The binder covers a mostly helical patch on Cse2/CasB, a type I-E CRISPR-associated protein from Gammaproteobacteria, where tryptophans and a valine lie among aspartates and lysines. The binder is an antibody Fv. All structures here are computer models, and all binding effects are predicted from them rather than measured.

Target sequence: MTYWKLSDDERDKLKSWWVWLDDNCGDRAILRRASSPDDILLSEAFSKFIKQMPATWLSGERIQYTDASMIAAVVARIKVHNEKQSFAKSLAVPSGDKSNHPLSELRFSQLQKSRSEQEFFTRICRAIQLIGGKVNIISITEDMLQWLLEFRQGQARKPQQRLAVRWANDYYANLKN

Starting design: VH: EVQLVESGGGLIQPGGSLRLSCAASGFTISRYAMSWVRQAPGKGLEWVSVIFRVGITLYADSVKGRFTISRDNSKNTLYLQMNSLRAEDTAVYYCARFSFQLGLDVWGQGTTVTVSS VL: DIQLTQSPSFLSASVGDRVTITCRASQGINKYLAWYQQKPGKAPKLLIYAADKLQSGVPSRFSGSGSGTEFTLTISSLQPEDFATYYCLHYYAKQTFGLGTKVEIK

Structure prediction before any mutation:
């Protein structure tokens, strides 16, 4: 299995939807308050999200709706899109506000080792909050989908395609104390 | 009055570069998304690029990698940097104000770019 | 990418005629569709947004309908000033224009 990748069309539509939330703050608030991916599946906010993604998302052919709801809920919490670095690098070197500091090594390890999809959701939302909300929308989406794939089906055969290896490389190589 | 005025068009050889400007008045450019749309002689409208309020940009496939949309909020001005120009880039270039509510609701008069040997 | 198929490409009509122009999307676009009128040498003018909402200052003889993949612009009684080229626009994510419909005097 290869690392999860969004197409150019998926990338453009996801970013455009995130921008669209700025004009639709009621929808954004619903997504940001979700305690679980399931909380939003019946909401109009999720219906609008899935209809703004490619048709293969709407059909469920490309992605399961519970996974799409996790993406919508997590991405809605991003305050600033950081095109210049991976999500995992942002956990080590948060950009922007001087008061932001790296995700602790303990929290980073616990996030990777989440024991359920709900625990992963809770921890990744907390991680975004703790580093100040400046995150690469595309990188975190691909990483979440890879985590879910590996959680259900096992790790990729090639070590360089495994989430844990890619995250460790980006986090520890950039952690500066 | 809300107004958009494009400038910077001209005649250029293939492979050359131009920068188009779009001066906005009657509204603050930083509060809106802005698009470039072009129209080749005798042809239809073709969207080129958008810059959203938060700085995210999108491009038509035909110009991706060659064109860069940007803005200077202090000058209330939108730009389109066009590099590696080709004959098929010959068009009238319009700037337009964008929102998800209204689409492209305010247009400039256009500036002409001719790419010819 | 979403493609818009606009039909007809050319239409000949008389003053007073009811004119219907169709725009078909290659996949569902919700209601993120607008209609524009363009006269020679002029910038396009917004007529209809959100598939069926009339822009301020546009005559009520213009109307839009549709959702999903099939959209129409209707001019209920064509006037002399309505001879122009009409474009549909999908305006979510990448923006995509139809190829246009030229409406001329019969």
């Amino acid at each position: 299995m290869t690392y999860w990748k969004l197409s150019d069309d998926e990338r453009d539509k996801l970013k455009s939807w995130w921008v669209w939330l700025d004009d639709n703050c009621g929808d954004r608030a619903i997504l940001r308050r979700a305690s679980s991916p399931d909380d939003i599946l019946l909401s109009e906010a999720f219906s609008k999200f899935i209809k703004q993604m490619p048709a293969t998302w709407l059909s469920g052919e490309r992605i399961q709706y519970t996974d799409a709801s996790m993406i919508a809920a997590v991405v809605a919490r991003i305050k600033v899109h950081n095109e210049k670095q991976s999500f995992a690098k942002s956990l080590a070197v948060p950009s922007g506000d001087k008061s932001n500091h790296p995700l602790s090594e303990l929290r980073f390890s616990q996030l990777q080792k989440s024991r359920s999809e709900q625990e992963f959701f809770t921890r990744i939302c907390r991680a975004i909050q703790l580093i100040g909300g400046k995150v690469n929308i595309i990188s975190i989406t691909e990483d979440m989908l890879q985590w879910l794939l590996e959680f259900r089906q096992g790790q990729a055969r090639k070590p360089q395609q495994r989430l844990a290896v890619r995250w460790a490389n980006d986090y520890y190589a950039n952690l500066k104390n | 009055e809300v107004q958009l005025v494009e400038s910077g068009g001209g005649l250029i050889q293939p492979g050359g570069s131009l920068r188009l400007s779009c001066a906005a008045s009657g509204f603050t450019i930083s509060r809106y998304a802005m698009s470039w749309v072009r129209q080749a002689p005798g042809k239809g409208l073709e969207w080129v690029s958008v810059i959203f309020r938060v700085g995210i940009t999108l491009y038509a496939d035909s110009v991706k990698g060659r064109f860069t949309i940007s803005r200077d909020n202090s000058k209330n001005t939108l730009y389109l940097q066009m590099n590696s120009l080709r004959a098929e880039d010959t068009a009238v270039y319009y700037c337009a104000r964008f929102s998800f509510q209204l689409g492209l609701d305010v247009w400039g008069q256009g500036t002409t770019v001719t790419v010819s040997s | 990418d979403i493609q818009l198929t606009q039909s007809p490409s050319f239409l000949s009509a008389s003053v007073g005629d009811r004119v219907t122009i169709t725009c078909r999307a290659s996949q569902g676009i919700n209601k993120y569709l607008a209609w524009y009128q363009q006269k020679p040498g002029k910038a396009p003018k917004l007529l209809i947004y959100a598939a069926d909402k009339l822009q301020s200052g546009v005559p009520s003889r213009f109307s839009g309908s549709g959702s999903g993949t099939e959209f129409t612009l209707t001019i209920s009684s064509l006037q002399p000033e309505d001879f122009a080229t009409y474009y549909c626009l999908h305006y979510y994510a990448k923006q995509t224009f139809g190829l246009g419909t030229k409406v001329e005097i019969k």

H: and L: mark the binder's heavy and light chains, and unprefixed residues belong to the target. Numbering runs sequentially along each chain. Every round is compared with the baseline, the best design so far.

Round 1. H:L58, in CDR-H2, rests against D12. Is H:L58Y worth synthesizing if the goal is tighter binding?

Result: No, it is predicted to bind worse. The tyrosine hydrogen-bonds to the side chain and backbone of S16, and CDR-H3 reaches D23, but L:Y92 loses its hydrogen bonds to the backbone of K13 and W17. The larger ring may nudge the whole binder into a poorer fit.

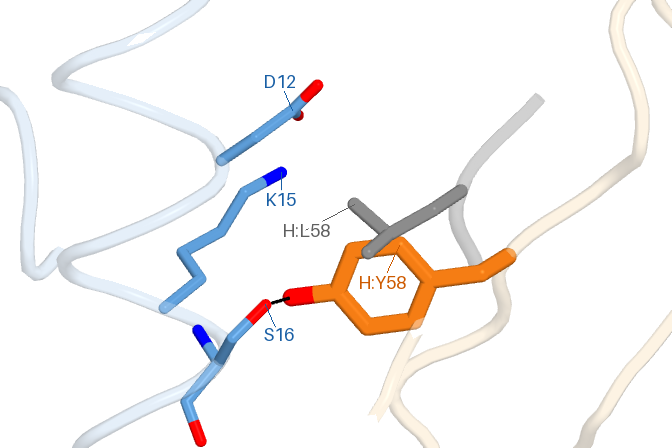
H:L58Y beside D12, K15 and S16, with the old side chain gray, the new one orange and target residues blue. Only one of the repeated predictions is pictured each time, with dashes for its possible hydrogen bonds; the discussion ignores those that don't recur across predictions.

Round 2. H:R31, in CDR-H1, has no steady target contact, while H:F52, in CDR-H2, lies against V19. Is H:R31S/H:F52Y tolerated without loss of affinity?

Result: No, predicted affinity is lost. H:Y52 keeps V19 and hydrogen-bonds to S16. The light chain gains contacts with K13, W20 and K51, but L:Y92 loses S16 and both backbone hydrogen bonds. This round cannot assign the loss to either substitution.

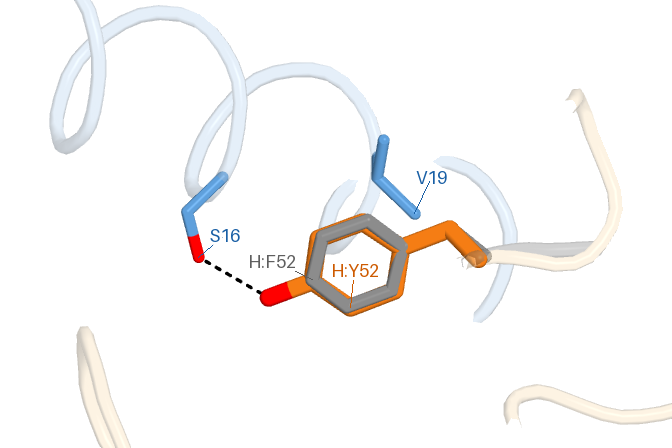
H:F52Y with S16 and V19.

Round 3. L:Y32, in CDR-L1, hydrogen-bonds to W20. What happens to affinity when L:Y32R is introduced?

Result: Predicted affinity falls sharply. No reliable bound arrangement emerges, so there are no new contacts to read. A flexible, charged side chain is probably a poor replacement for a ring beside tryptophan.

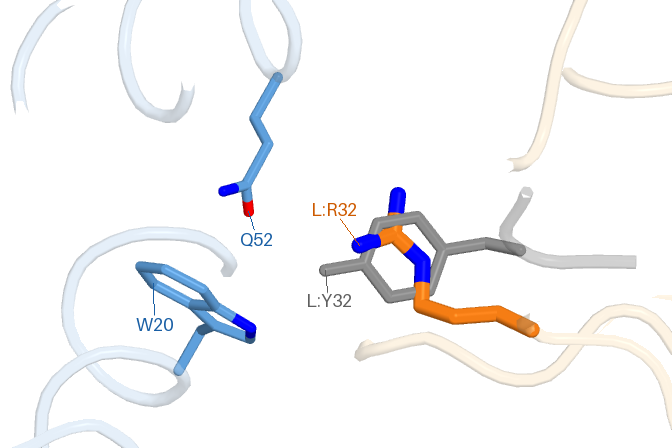
L:Y32R with W20 and Q52.

Round 4. L:Y92, in CDR-L3, touches S16, W17 and Q52, and hydrogen-bonds to Q52 and the backbone of K13 and W17. Would ordering L:Y92F give a better binder?

Result: Yes, a better binder is predicted, and L:Y92F joins the baseline. Phenylalanine gives up the hydrogen bonds but keeps the packing and extends it to W20, while H:R53 gains a salt bridge to D23. The site seems to prefer a nonpolar ring, perhaps because the hydroxyl's bonds do not repay the cost of removing it from water.

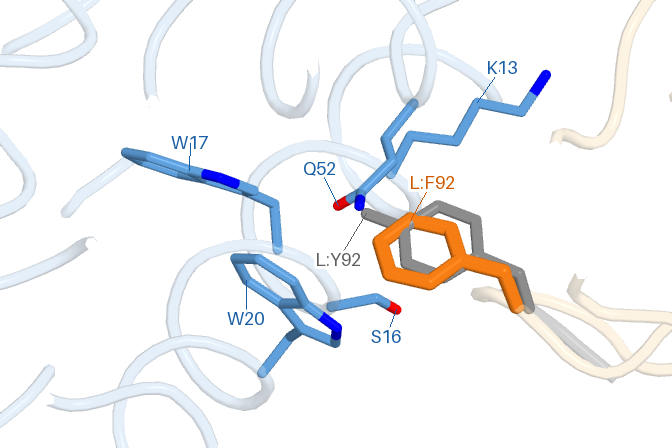
L:Y92F among K13, S16, W17, W20 and Q52.

Round 5. H:F100, in CDR-H3, now sits against S16, V19 and W20. What is the binding consequence of H:F100Q?

Result: Predicted binding is greatly reduced, and the variant cannot be placed on the target with confidence. A polar amide probably cannot replace the ring's broad contact with valine and tryptophan.

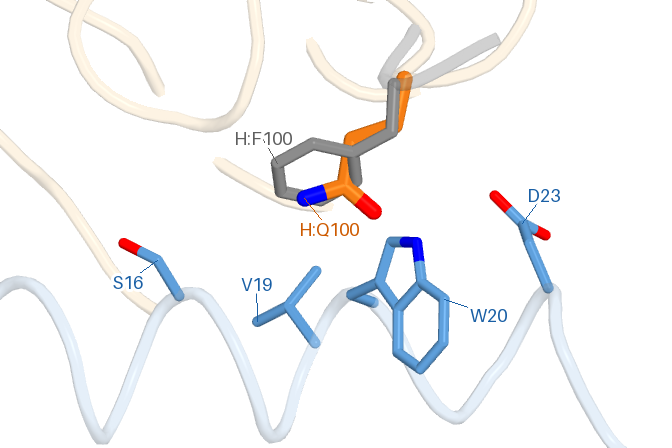
H:F100Q with S16, V19, W20 and D23.

Round 6. H:I56, in CDR-H2, contacts K15, W18 and H81, and L:A93, in CDR-L3, touches K13. How does binding fare with H:I56V/L:A93R?

Result: Modelled binding is severely impaired, with no dependable complex. Valine may fill its site less well, or arginine may crowd and repel K13, but the two effects cannot be separated.

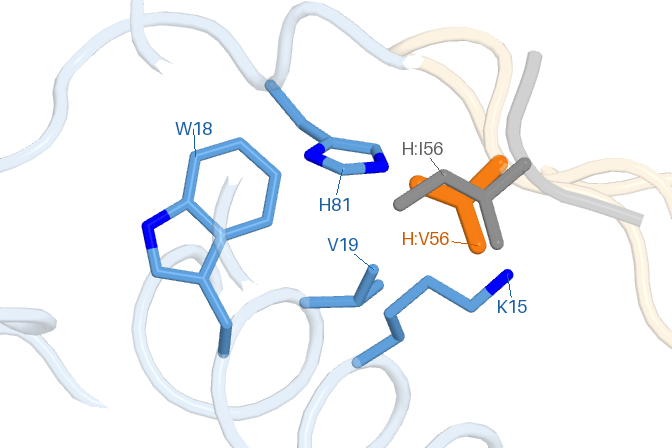
H:I56V with K15, W18, V19 and H81.

Round 7. L:F92 nestles among S16, W17, W20 and Q52. Is L:F92E worth making for tighter binding?

Result: No, it is expected to bind far worse. The model finds no convincing placement, plausibly because burying a carboxylate beside two tryptophans is costly.

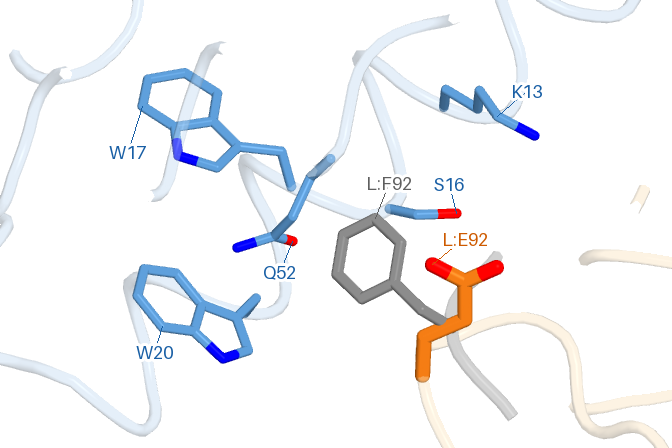
L:F92E with K13, S16, W17, W20 and Q52.

Round 8. L:F92H puts a smaller, polar ring where phenylalanine meets S16, W17, W20 and Q52. Is it tolerated?

Result: No, much of the predicted affinity is lost. Histidine retains only Q52, and H:F100 loses S16. Aromaticity alone appears insufficient here: the ring probably has to be large and nonpolar enough to cover the tryptophans.

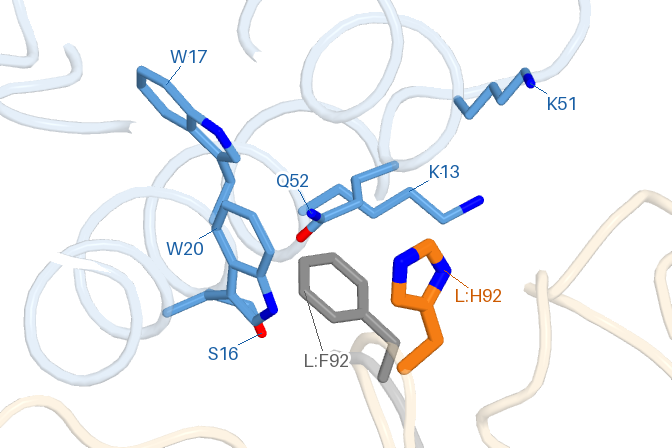
L:F92H with S16, W17, W20, K51 and Q52.

Round 9. H:I56 lies against K15, W18 and H81, and H:F100 against S16, V19 and W20. What happens to affinity with H:I56P/H:F100Y?

Result: Computed affinity drops steeply, and the binding geometry is uncertain. Proline could distort CDR-H2, or the added hydroxyl could suit the nonpolar patch poorly. Neither is tested alone.

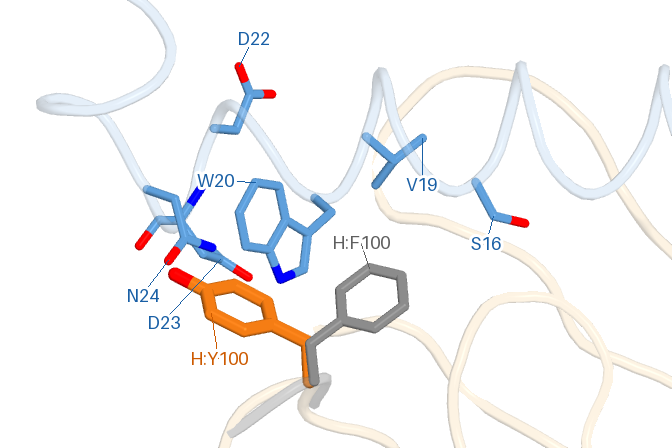
H:F100Y, laid onto the earlier design's pose, near S16, V19, W20, D22 and D23.

Round 10. L:Y32 still hydrogen-bonds to W20. Would L:Y32H give a better binder than the baseline?

Result: No, a worse binder is predicted. Histidine loses that bond and only grazes Q52, although H:V54 gains contact with W18. The shorter side chain may fit this edge of the site less well than tyrosine.

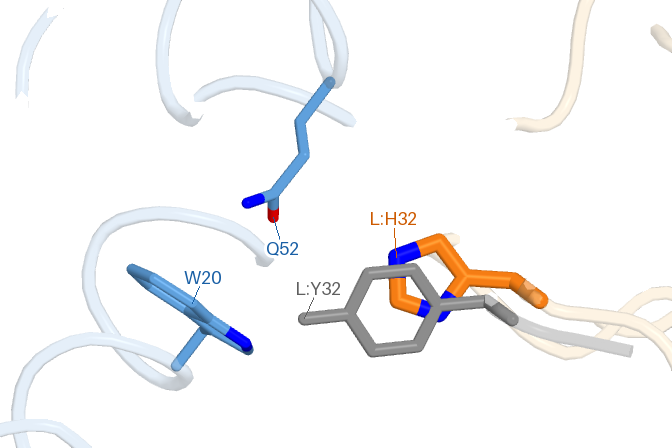
L:Y32H with W20 and Q52.

Round 11. H:F100 spans S16, V19 and W20. What does H:F100M mean for binding?

Result: Predicted binding is much reduced. Methionine holds only W20. CDR-H2 gains contacts with K15, W18 and H81, but the H:R53 bridge to D23 goes, L:F92 leaves W17 and L:A93 leaves K13. Together with round 5, this suggests that the flat ring matters as well as hydrophobicity.

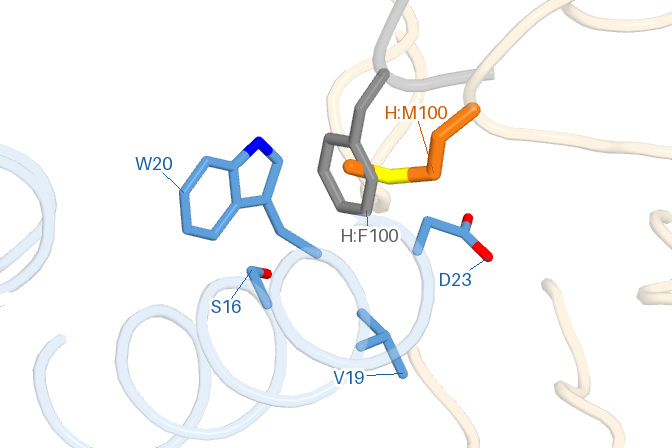
H:F100M with S16, V19, W20 and D23.

Round 12. H:L58 still leans on D12. How does H:L58Y fare on a baseline carrying L:F92?

Result: Modelled binding is again impaired. Tyrosine hydrogen-bonds to the backbone of D12 and S16, while H:F100 trades S16 for D23 and H:R53 loses its bridge to D23. Both tests bring H:F100 against D23, which supports the idea that extra bulk at H:58 shifts the binder.

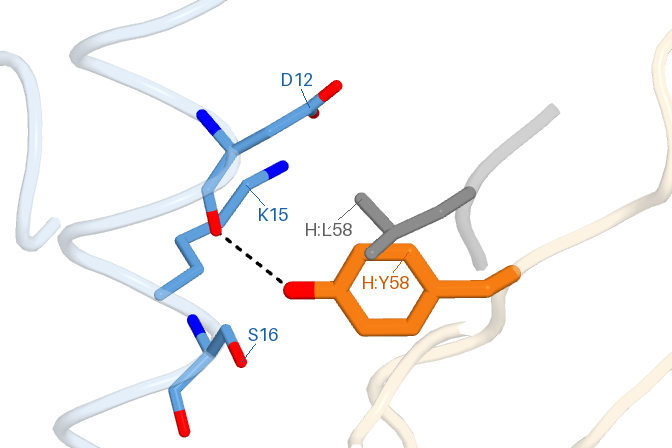
H:L58Y with D12, K15 and S16.

Round 13. H:F52 touches V19. Is H:F52Y, on its own, worth synthesizing?

Result: Yes, tighter binding is predicted, and it enters the baseline. The ring keeps V19 and adds packing and a hydrogen bond to S16. L:A93 also reaches D12, though H:R53 loses D23. The hydroxyl probably helps by finding a partner without sacrificing the ring's contact. The loss in round 2 may therefore reflect H:R31S or the earlier background with L:Y92.

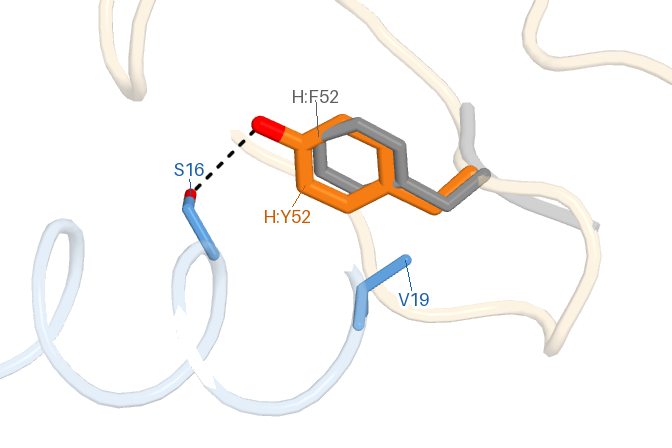
H:F52Y beside S16 and V19.

Round 14. L:N30, in CDR-L1, makes no lasting contact, and L:K94, in CDR-L3, forms a salt bridge with D12. Is L:N30T/L:K94R tolerated without loss of affinity?

Result: Yes, predicted affinity even improves, and both are carried forward. Threonine meets K51, while arginine keeps the salt bridge and also lies against D12. L:Q27 gains A55, and L:A93 lets go of D12. Closer packing at the rim may explain the gain, but neither substitution can be credited alone.

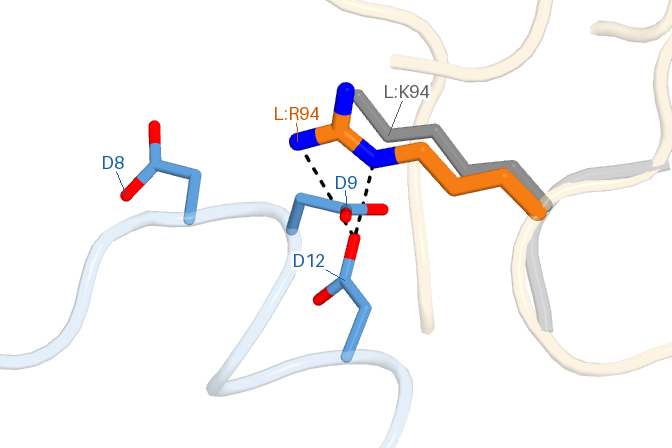
L:K94R with D8, D9 and D12.

Round 15. L:Y32 keeps its hydrogen bond to W20, now with L:T30 nearby. What happens to affinity when L:Y32H is introduced here?

Result: Predicted affinity falls sharply, although histidine both hydrogen-bonds to W20 and presses against it. H:F100 trades S16 for D23, L:Q27 loses its packing with A55, and the H:K64 salt bridge moves from D8 to D12. The contacts do not readily explain so large a loss.

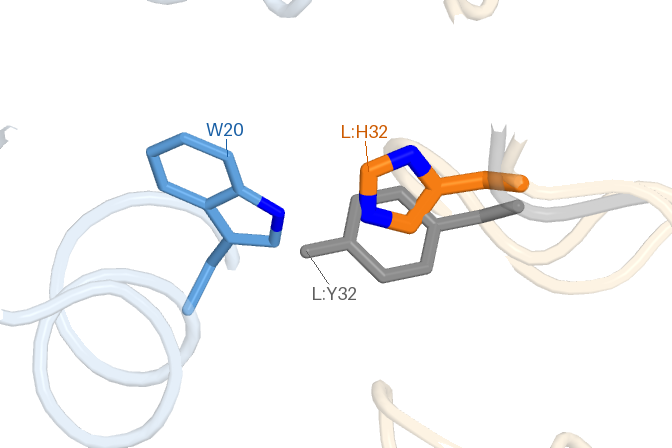
L:Y32H beside W20, with the old binder laid onto the new pose.

The best design is the round 14 baseline, H:F52Y/L:N30T/L:Y92F/L:K94R. It is predicted to bind far better than the start, and its interface is modelled with confidence.

Final design: VH: EVQLVESGGGLIQPGGSLRLSCAASGFTISRYAMSWVRQAPGKGLEWVSVIYRVGITLYADSVKGRFTISRDNSKNTLYLQMNSLRAEDTAVYYCARFSFQLGLDVWGQGTTVTVSS VL: DIQLTQSPSFLSASVGDRVTITCRASQGITKYLAWYQQKPGKAPKLLIYAADKLQSGVPSRFSGSGSGTEFTLTISSLQPEDFATYYCLHYFARQTFGLGTKVEIK

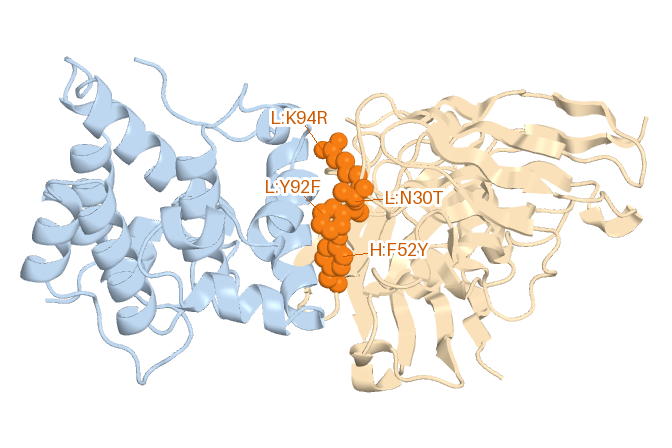
The final complex, with the target pale blue, the binder pale orange and side chains that differ from the start as orange spheres.

What does this target want from a binder? The predictions favor aromatic rings over the helical face formed by S16, W17, V19 and W20. Phenylalanine does best at L:92 and H:100, both against W20. Tyrosine does best at H:52, where it bonds to S16 in the design carrying L:F92, and at L:32, where it bonds to W20. Whether a hydroxyl helps thus depends on the site.

Around that core, the favored design sets H:I56 against K15, W18 and H81, and H:L58 against D12. Basic side chains meet the aspartates: H:R53 at D22 and D23, H:K64 at D8, and L:R94 at D12. The first two are untested, and L:R94 is supported only together with L:T30.

The predictions disfavor glutamate or histidine at L:92, glutamine or methionine at H:100, arginine or histidine at L:32, and tyrosine at H:58. Both paired changes involving H:I56 also fare badly. Extra hydrogen bonds do not guarantee better predicted binding, especially when the core rings shift as those bonds form.